How does a small helical protein hold on to a surface where greasy patches and charges sit side by side? That is the problem posed by our target, an MmcQ-like protein, whose strands, loops and helices mix aromatic rings with acidic and basic side chains. Every structure and outcome here is a computational prediction, with no experimental measurement behind it.

Here is the target: MLTEERFCKLALGFPEAVQSGHFDVTDFRVRGKIFATLRPKDGRAVVKLSPDEQRLLMETAAGQFEPIPGSWGQRGWTRVVLDMADEASVRHAMAMGWRSVAPKTLLQAAP

And here is our starting minibinder, 76 residues long: DYEGFPEEYKEMPEEMKELYREMRRSLARQIEKMRRAIEASEDGSEFSEEDAEFLADLYFEAFMKKYREYKERMAQ

Structure prediction before any mutation:
Amino acid sequence: MLTEERFCKLALGFPEAVQSGHFDVTDFRVRGKIFATLRPKDGRAVVKLSPDEQRLLMETAAGQFEPIPGSWGQRGWTRVVLDMADEASVRHAMAMGWRSVAPKTLLQAAP
Amino acid sequence: DYEGFPEEYKEMPEEMKELYREMRRSLARQIEKMRRAIEASEDGSEFSEEDAEFLADLYFEAFMKKYREYKERMAQ
Repeated sequence: MLTEERFCKLALGFPEAVQSGHFDVTDFRVRGKIFATLRPKDGRAVVKLSPDEQRLLMETAAGQFEPIPGSWGQRGWTRVVLDMADEASVRHAMAMGWRSVAPKTLLQAAP
Repeated sequence: DYEGFPEEYKEMPEEMKELYREMRRSLARQIEKMRRAIEASEDGSEFSEEDAEFLADLYFEAFMKKYREYKERMAQ
């Protein structure tokens, strides 16, 4: 089980991550690119993954991740099932999302 | 659901229409912030139309949840 507060703290722990939010929608960006989103009060948490990463996580962390509905889910946008998710699995998923959108200069500077 | 909204909008109370317009303004500001951050990074990154479209859908879903809750209250 992961709370919305913990989800936010995890996202903000990545290099240059910033939180933006309005109208009951929160997103987490690195240099303008989204890697995670949250709808507070709804418990709807999403990480941006490739379709291959999504499938892998669904297989290895059963019950914690599912595609969001429709074409967005097919493109790899993945719901985190907060009630079932553990923090380590979510951190891993977020790390993949962050690395997929972070600019090359930032990836080269990161250990 | 492709746009499943236009007919319902016409029948909304004015207060819900105002909330929808607020959502649209908020979304526009967030997309502009995204665009400016990418431009400021000077690392060859390009604006992501996918990210903008996803955010738009997410804002719309958040609005629709509020509207459904409004309708449920009025039906009681």

The binder faces the target with its second and third helices and the loop between them. We compare each new design with the working design, the best one so far.

## Design 1: position 62

We begin in the binder's third helix with A62V, and the modelled interaction gets stronger. Alanine scarcely reaches the target's F23, V25 and R39, whereas valine packs against F23 and R39. The larger side chain probably fills spare room. This becomes the working design.

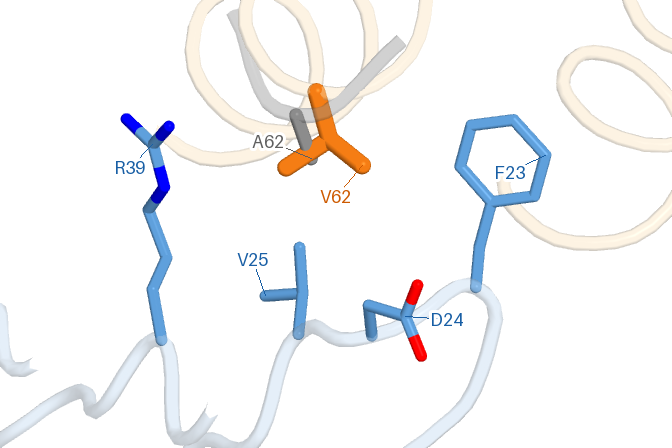
A62V near the target's F23, D24, V25 and R39, with the old side chain gray, the new one orange and target residues blue. Each close-up shows one of several predicted models, with close polar atoms joined by dashes; the text follows the consensus of the predictions, so the two can differ.

## Design 2: position 38

In the second helix, I38A is predicted to be neutral. Isoleucine rests on the target's G32 and K33, while alanine only grazes its R31. That packing seems to contribute little. We keep the working design.

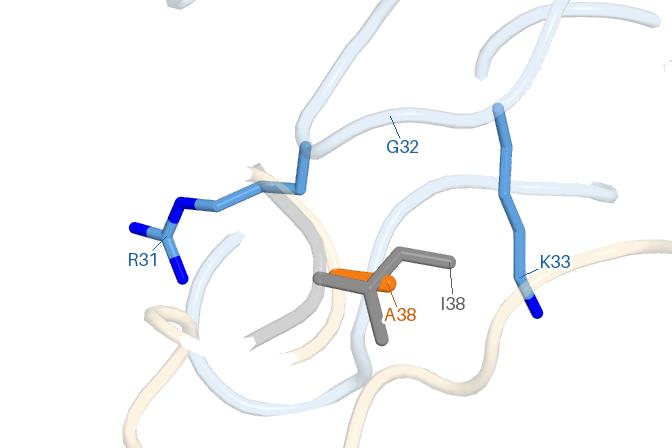
I38A beside the target's R31, G32 and K33.

## Design 3: positions 2 and 26

Now we pair Y2R, in the N-terminal loop, with S26E, in the second helix, and the modelled interface improves. Position 2 has no lasting target contact either way. Glutamate keeps serine's hydrogen bond and packing with the target's H22 and also reaches its F23, although binder residues 59, 62 and 63 let go of that ring. The longer reach may help, but we cannot divide the credit. Both swaps join the working design.

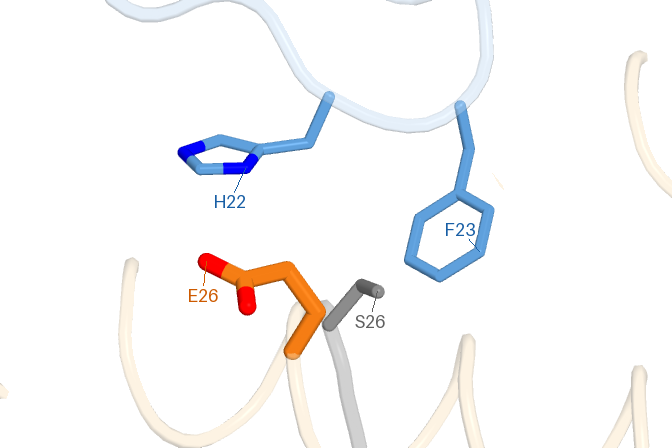
S26E with the target's H22 and F23.

## Design 4: position 34

With M34E, in the second helix, the binder is predicted to bind worse. Methionine lies across the target's R29, G32 and I34. Glutamate forms a salt bridge with R29 but leaves the other two, and the binder's Q30 loses hydrogen bonds to the target's S20 and R29. Apparently the new ion pair does not repay those losses, so methionine stays.

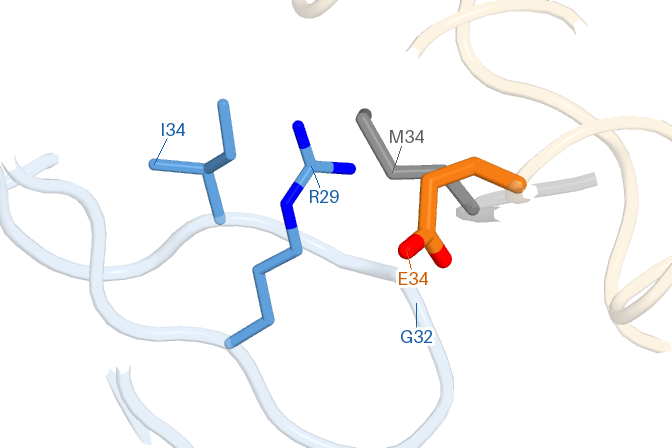
M34E among the target's R29, G32 and I34.

## Design 5: positions 46 and 51

Combining E46Y in the connecting loop with D51V in the third helix is predicted to be strongly deleterious. E46 only brushes the target's K33, but D51 packs on the target's I34, hydrogen-bonds to its backbone and forms a salt bridge with the target's K48. Valine can make neither polar interaction, which makes it a suspect. With no reliable pose for this design and two swaps at once, we cannot be sure. Neither is kept.

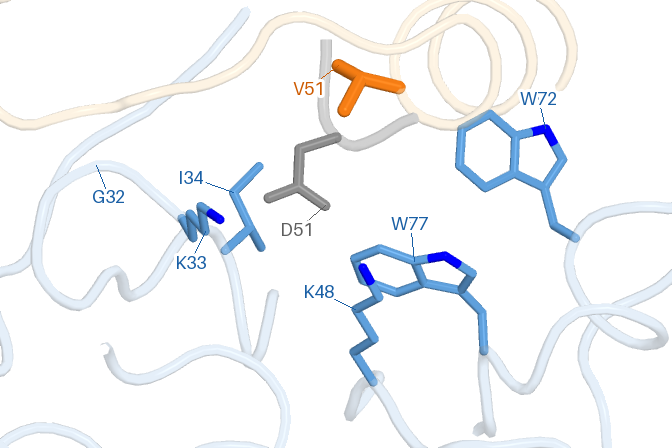
D51V with the target's G32, K33, I34, K48, W72 and W77.

## Design 6: position 66

K66R, in the third helix, leaves the modelled interaction about the same. Like lysine, arginine packs on the target's F23 and makes a salt bridge with its D24. Either long, positive side chain seems to serve, and we stay with lysine.

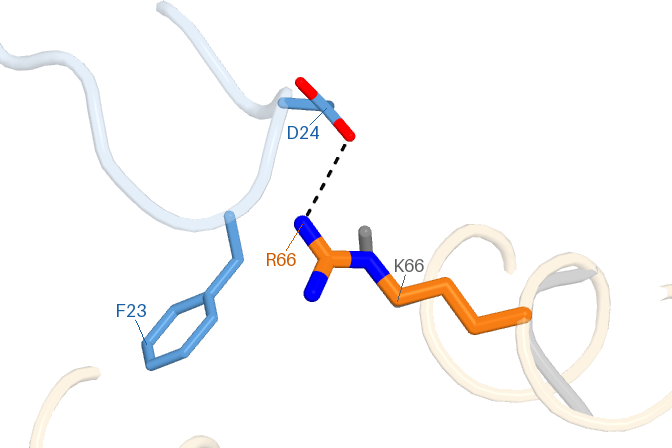
K66R next to the target's F23 and D24.

## Design 7: position 38

Back in the second helix, I38V is expected to leave affinity essentially unchanged. Valine preserves isoleucine's packing on the target's G32 and K33. Since alanine is tolerated too, size appears to matter little over this range. The working design stands.

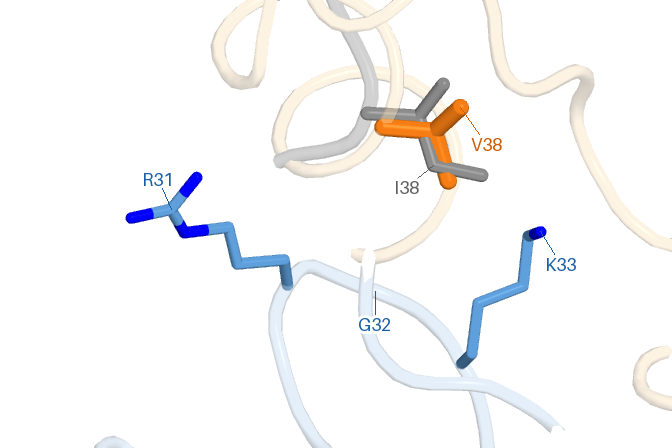
I38V alongside the target's R31, G32 and K33.

## Design 8: position 51

Next comes D51G on its own, and the modelled interface deteriorates sharply. The hydrogen bond and packing with the target's I34 disappear, as does the salt bridge to its K48. Glycine may also loosen the third helix, but both replacements tried here remove the carboxylate, suggesting that this group anchors the binder. We keep aspartate.

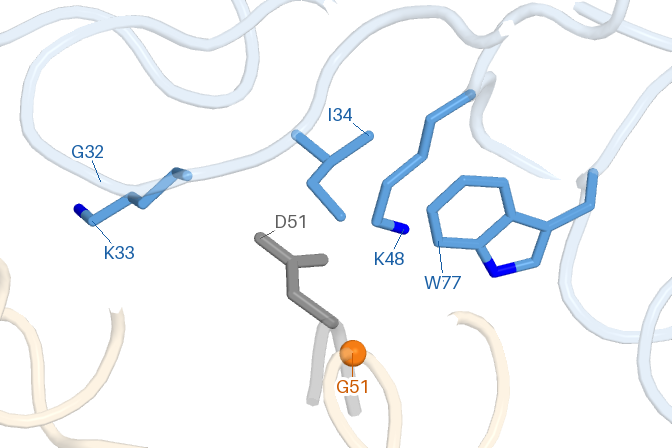
D51G with the target's G32, K33, I34, K48 and W77.

## Design 9: position 58

Further along that helix, L58A is expected to reduce affinity greatly. Leucine nestles against the target's V25, T37 and R39; alanine loses them all and just skims the target's H22. Salt bridges appear elsewhere, but they seem a poor substitute for a filled nonpolar patch. Leucine remains.

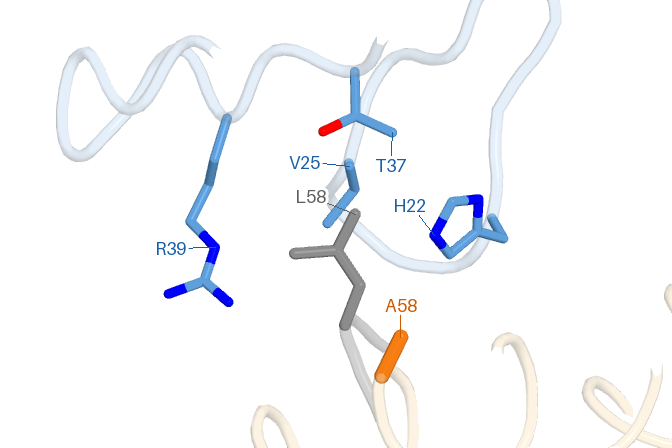
L58A amid the target's H22, V25, T37 and R39.

## Design 10: positions 30 and 33

Put Q30D and K33D together in the second helix, and the modelled interaction gets weaker. Glutamine hydrogen-bonds to the target's S20, H22 and R29. Aspartate still packs on H22 but trades that network for a salt bridge with R29. Binder position 33 goes from a glancing touch on R29 to no steady contact. The lost hydrogen bonds are a plausible cause, though neither swap is tested alone. We drop both.

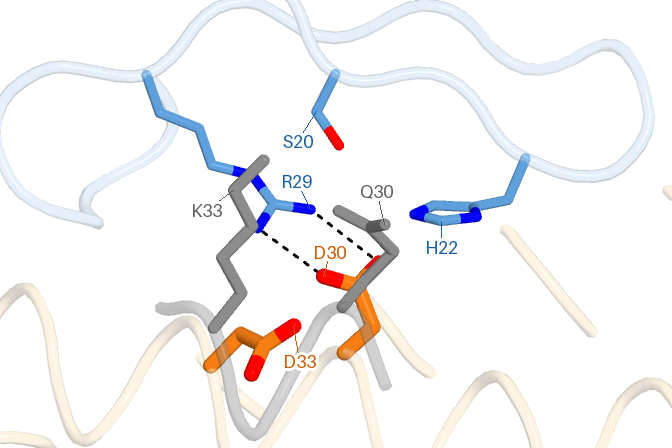
Q30D and K33D facing the target's S20, H22 and R29.

## Design 11: position 54

For F54Y, in the third helix, the predicted effect is neutral. Both rings pack against the target's T37, I68, W72 and W77. This largely hydrophobic cluster seems to accept the hydroxyl without rewarding it, so phenylalanine stays.

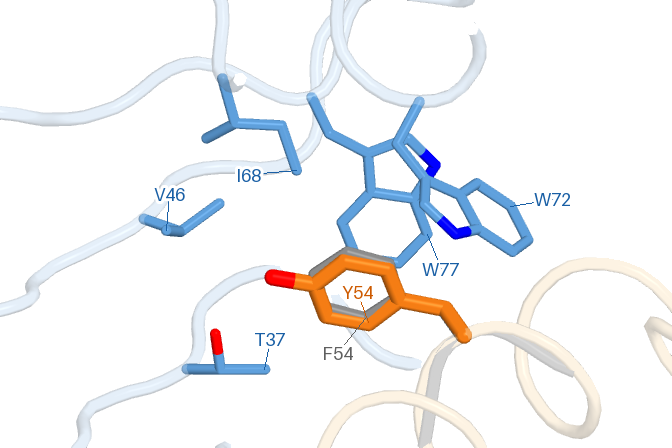
F54Y with the target's T37, V46, I68, W72 and W77.

## Design 12: positions 46 and 55

E46D in the loop, together with L55Y in the third helix, is predicted to be deleterious. Either acid at 46 hardly meets the target's K33. Leucine packs on the target's D27; tyrosine extends to V25 and I34 as well, and hydrogen-bonds to D27 and R29. Meanwhile, the binder's D51 loses its hydrogen bond and packing with I34. The ring may be crowding that anchor, although E46D could contribute. Neither swap goes forward.

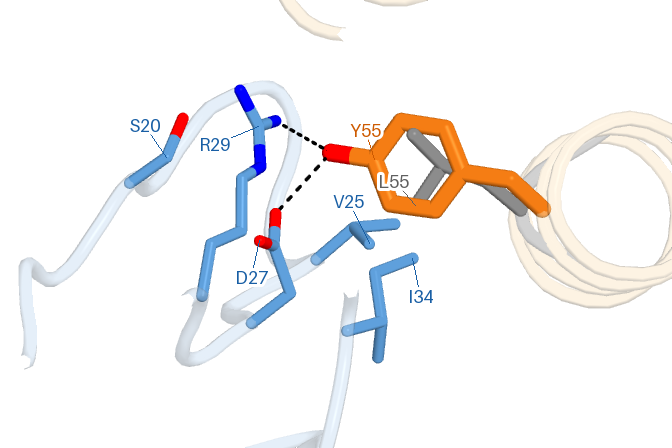
L55Y near the target's S20, V25, D27, R29 and I34.

## Design 13: positions 23 and 59

With M23F in the second helix and Y59K in the third, the binder is predicted to bind far worse. Methionine packs on the target's F23, while the new phenylalanine finds no steady partner. At 59, tyrosine's packing on the target's V25 gives way to lysine contacts with the target's F23 and D24, the latter a salt bridge. The whole pose shifts, so blame is hard to assign. We discard the pair.

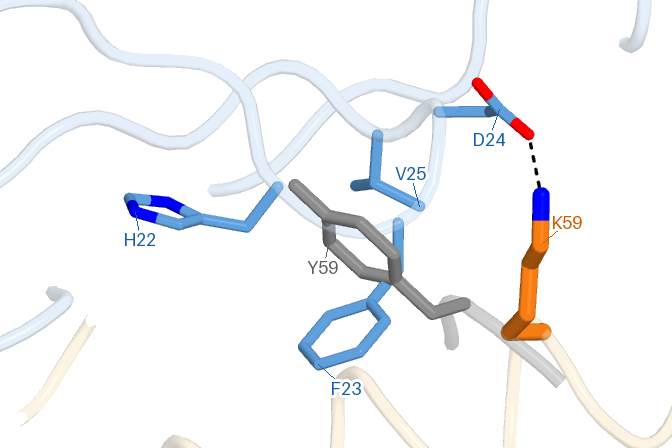
Y59K with the target's H22, F23, D24 and V25.

## Design 14: position 23

Taken alone, M23D makes the modelled interaction much weaker. The short, charged aspartate barely reaches the target's F23, and the binder's E26 loses its hydrogen bond to the target's H22. Neither replacement at 23 maintains the packing, suggesting that methionine's flexible nonpolar chain fits particularly well. We retain it.

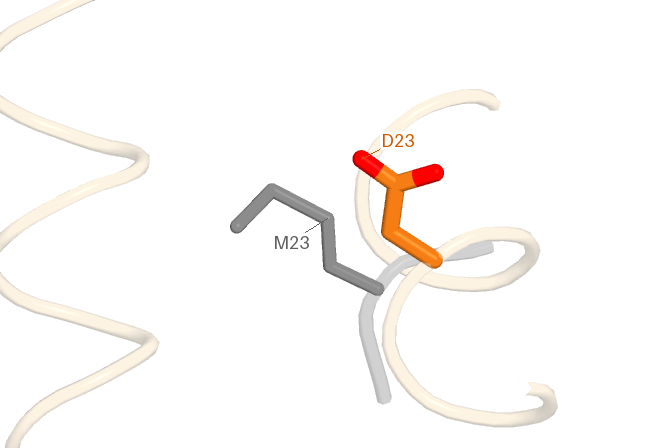
M23D, with the old binder laid onto the new pose and no target residue close enough to draw.

## Design 15: position 50

Early in the third helix, E50Y is expected to reduce affinity substantially. Glutamate packs on the target's W72 and hydrogen-bonds to its W77. Tyrosine packs on W72 and the target's R75 but gives up that bond. Extra ring surface probably cannot replace a well-placed acceptor, so glutamate stays.

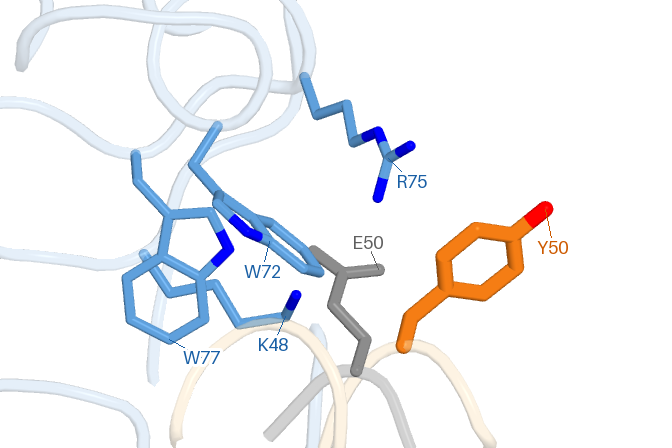
E50Y beside the target's K48, W72, R75 and W77.

## Design 16: position 48

In the connecting loop, S48P makes little difference to the modelled interface. Serine and proline both rest against the target's K33, and the loop seems to accommodate the more rigid residue. The working design is unchanged.

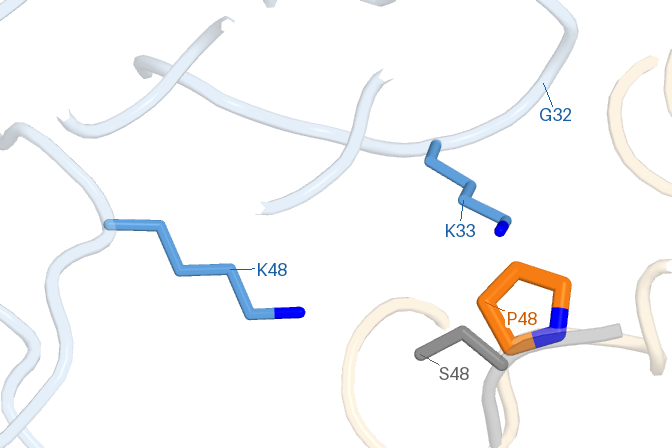
S48P with the target's G32, K33 and K48.

## What this target wants

Our best is design 3, which carries Y2R, S26E and A62V and is predicted to bind better than the start, with a confidently modelled interface.

Its sequence is: DREGFPEEYKEMPEEMKELYREMRRELARQIEKMRRAIEASEDGSEFSEEDAEFLADLYFEVFMKKYREYKERMAQ

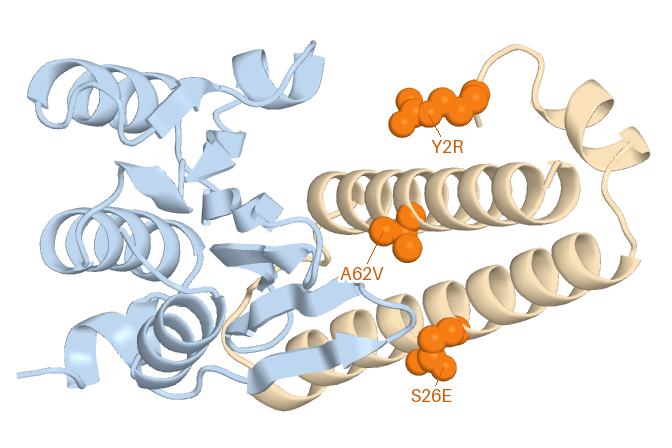
The final complex, with the target pale blue, the binder pale orange and the side chains that differ from the start as orange spheres.

The predictions favor nonpolar packing framed by precisely placed polar groups. On the binder's third helix, that means leucine at 58 and valine at 62 against the target's V25 and R39, and an aromatic ring at 54 by its W72 and W77. It also means glutamate at 50 for the target's W77, and aspartate at 51 for its I34 backbone and K48.

On the second helix, the predictions favor methionine at 23 against the target's F23, and at 34 across its R29, G32 and I34. Binder E26, Q30, L55 and Y59 look worth keeping, though the evidence comes from paired swaps. Positions 38, 48 and 66 tolerate the alternatives tried.

Avoid shrinking L58, removing the carboxylates at 50 and 51, or putting an acid in place of either methionine. And be wary of a new salt bridge that costs existing packing or hydrogen bonds: here, the predictions do not favor that trade.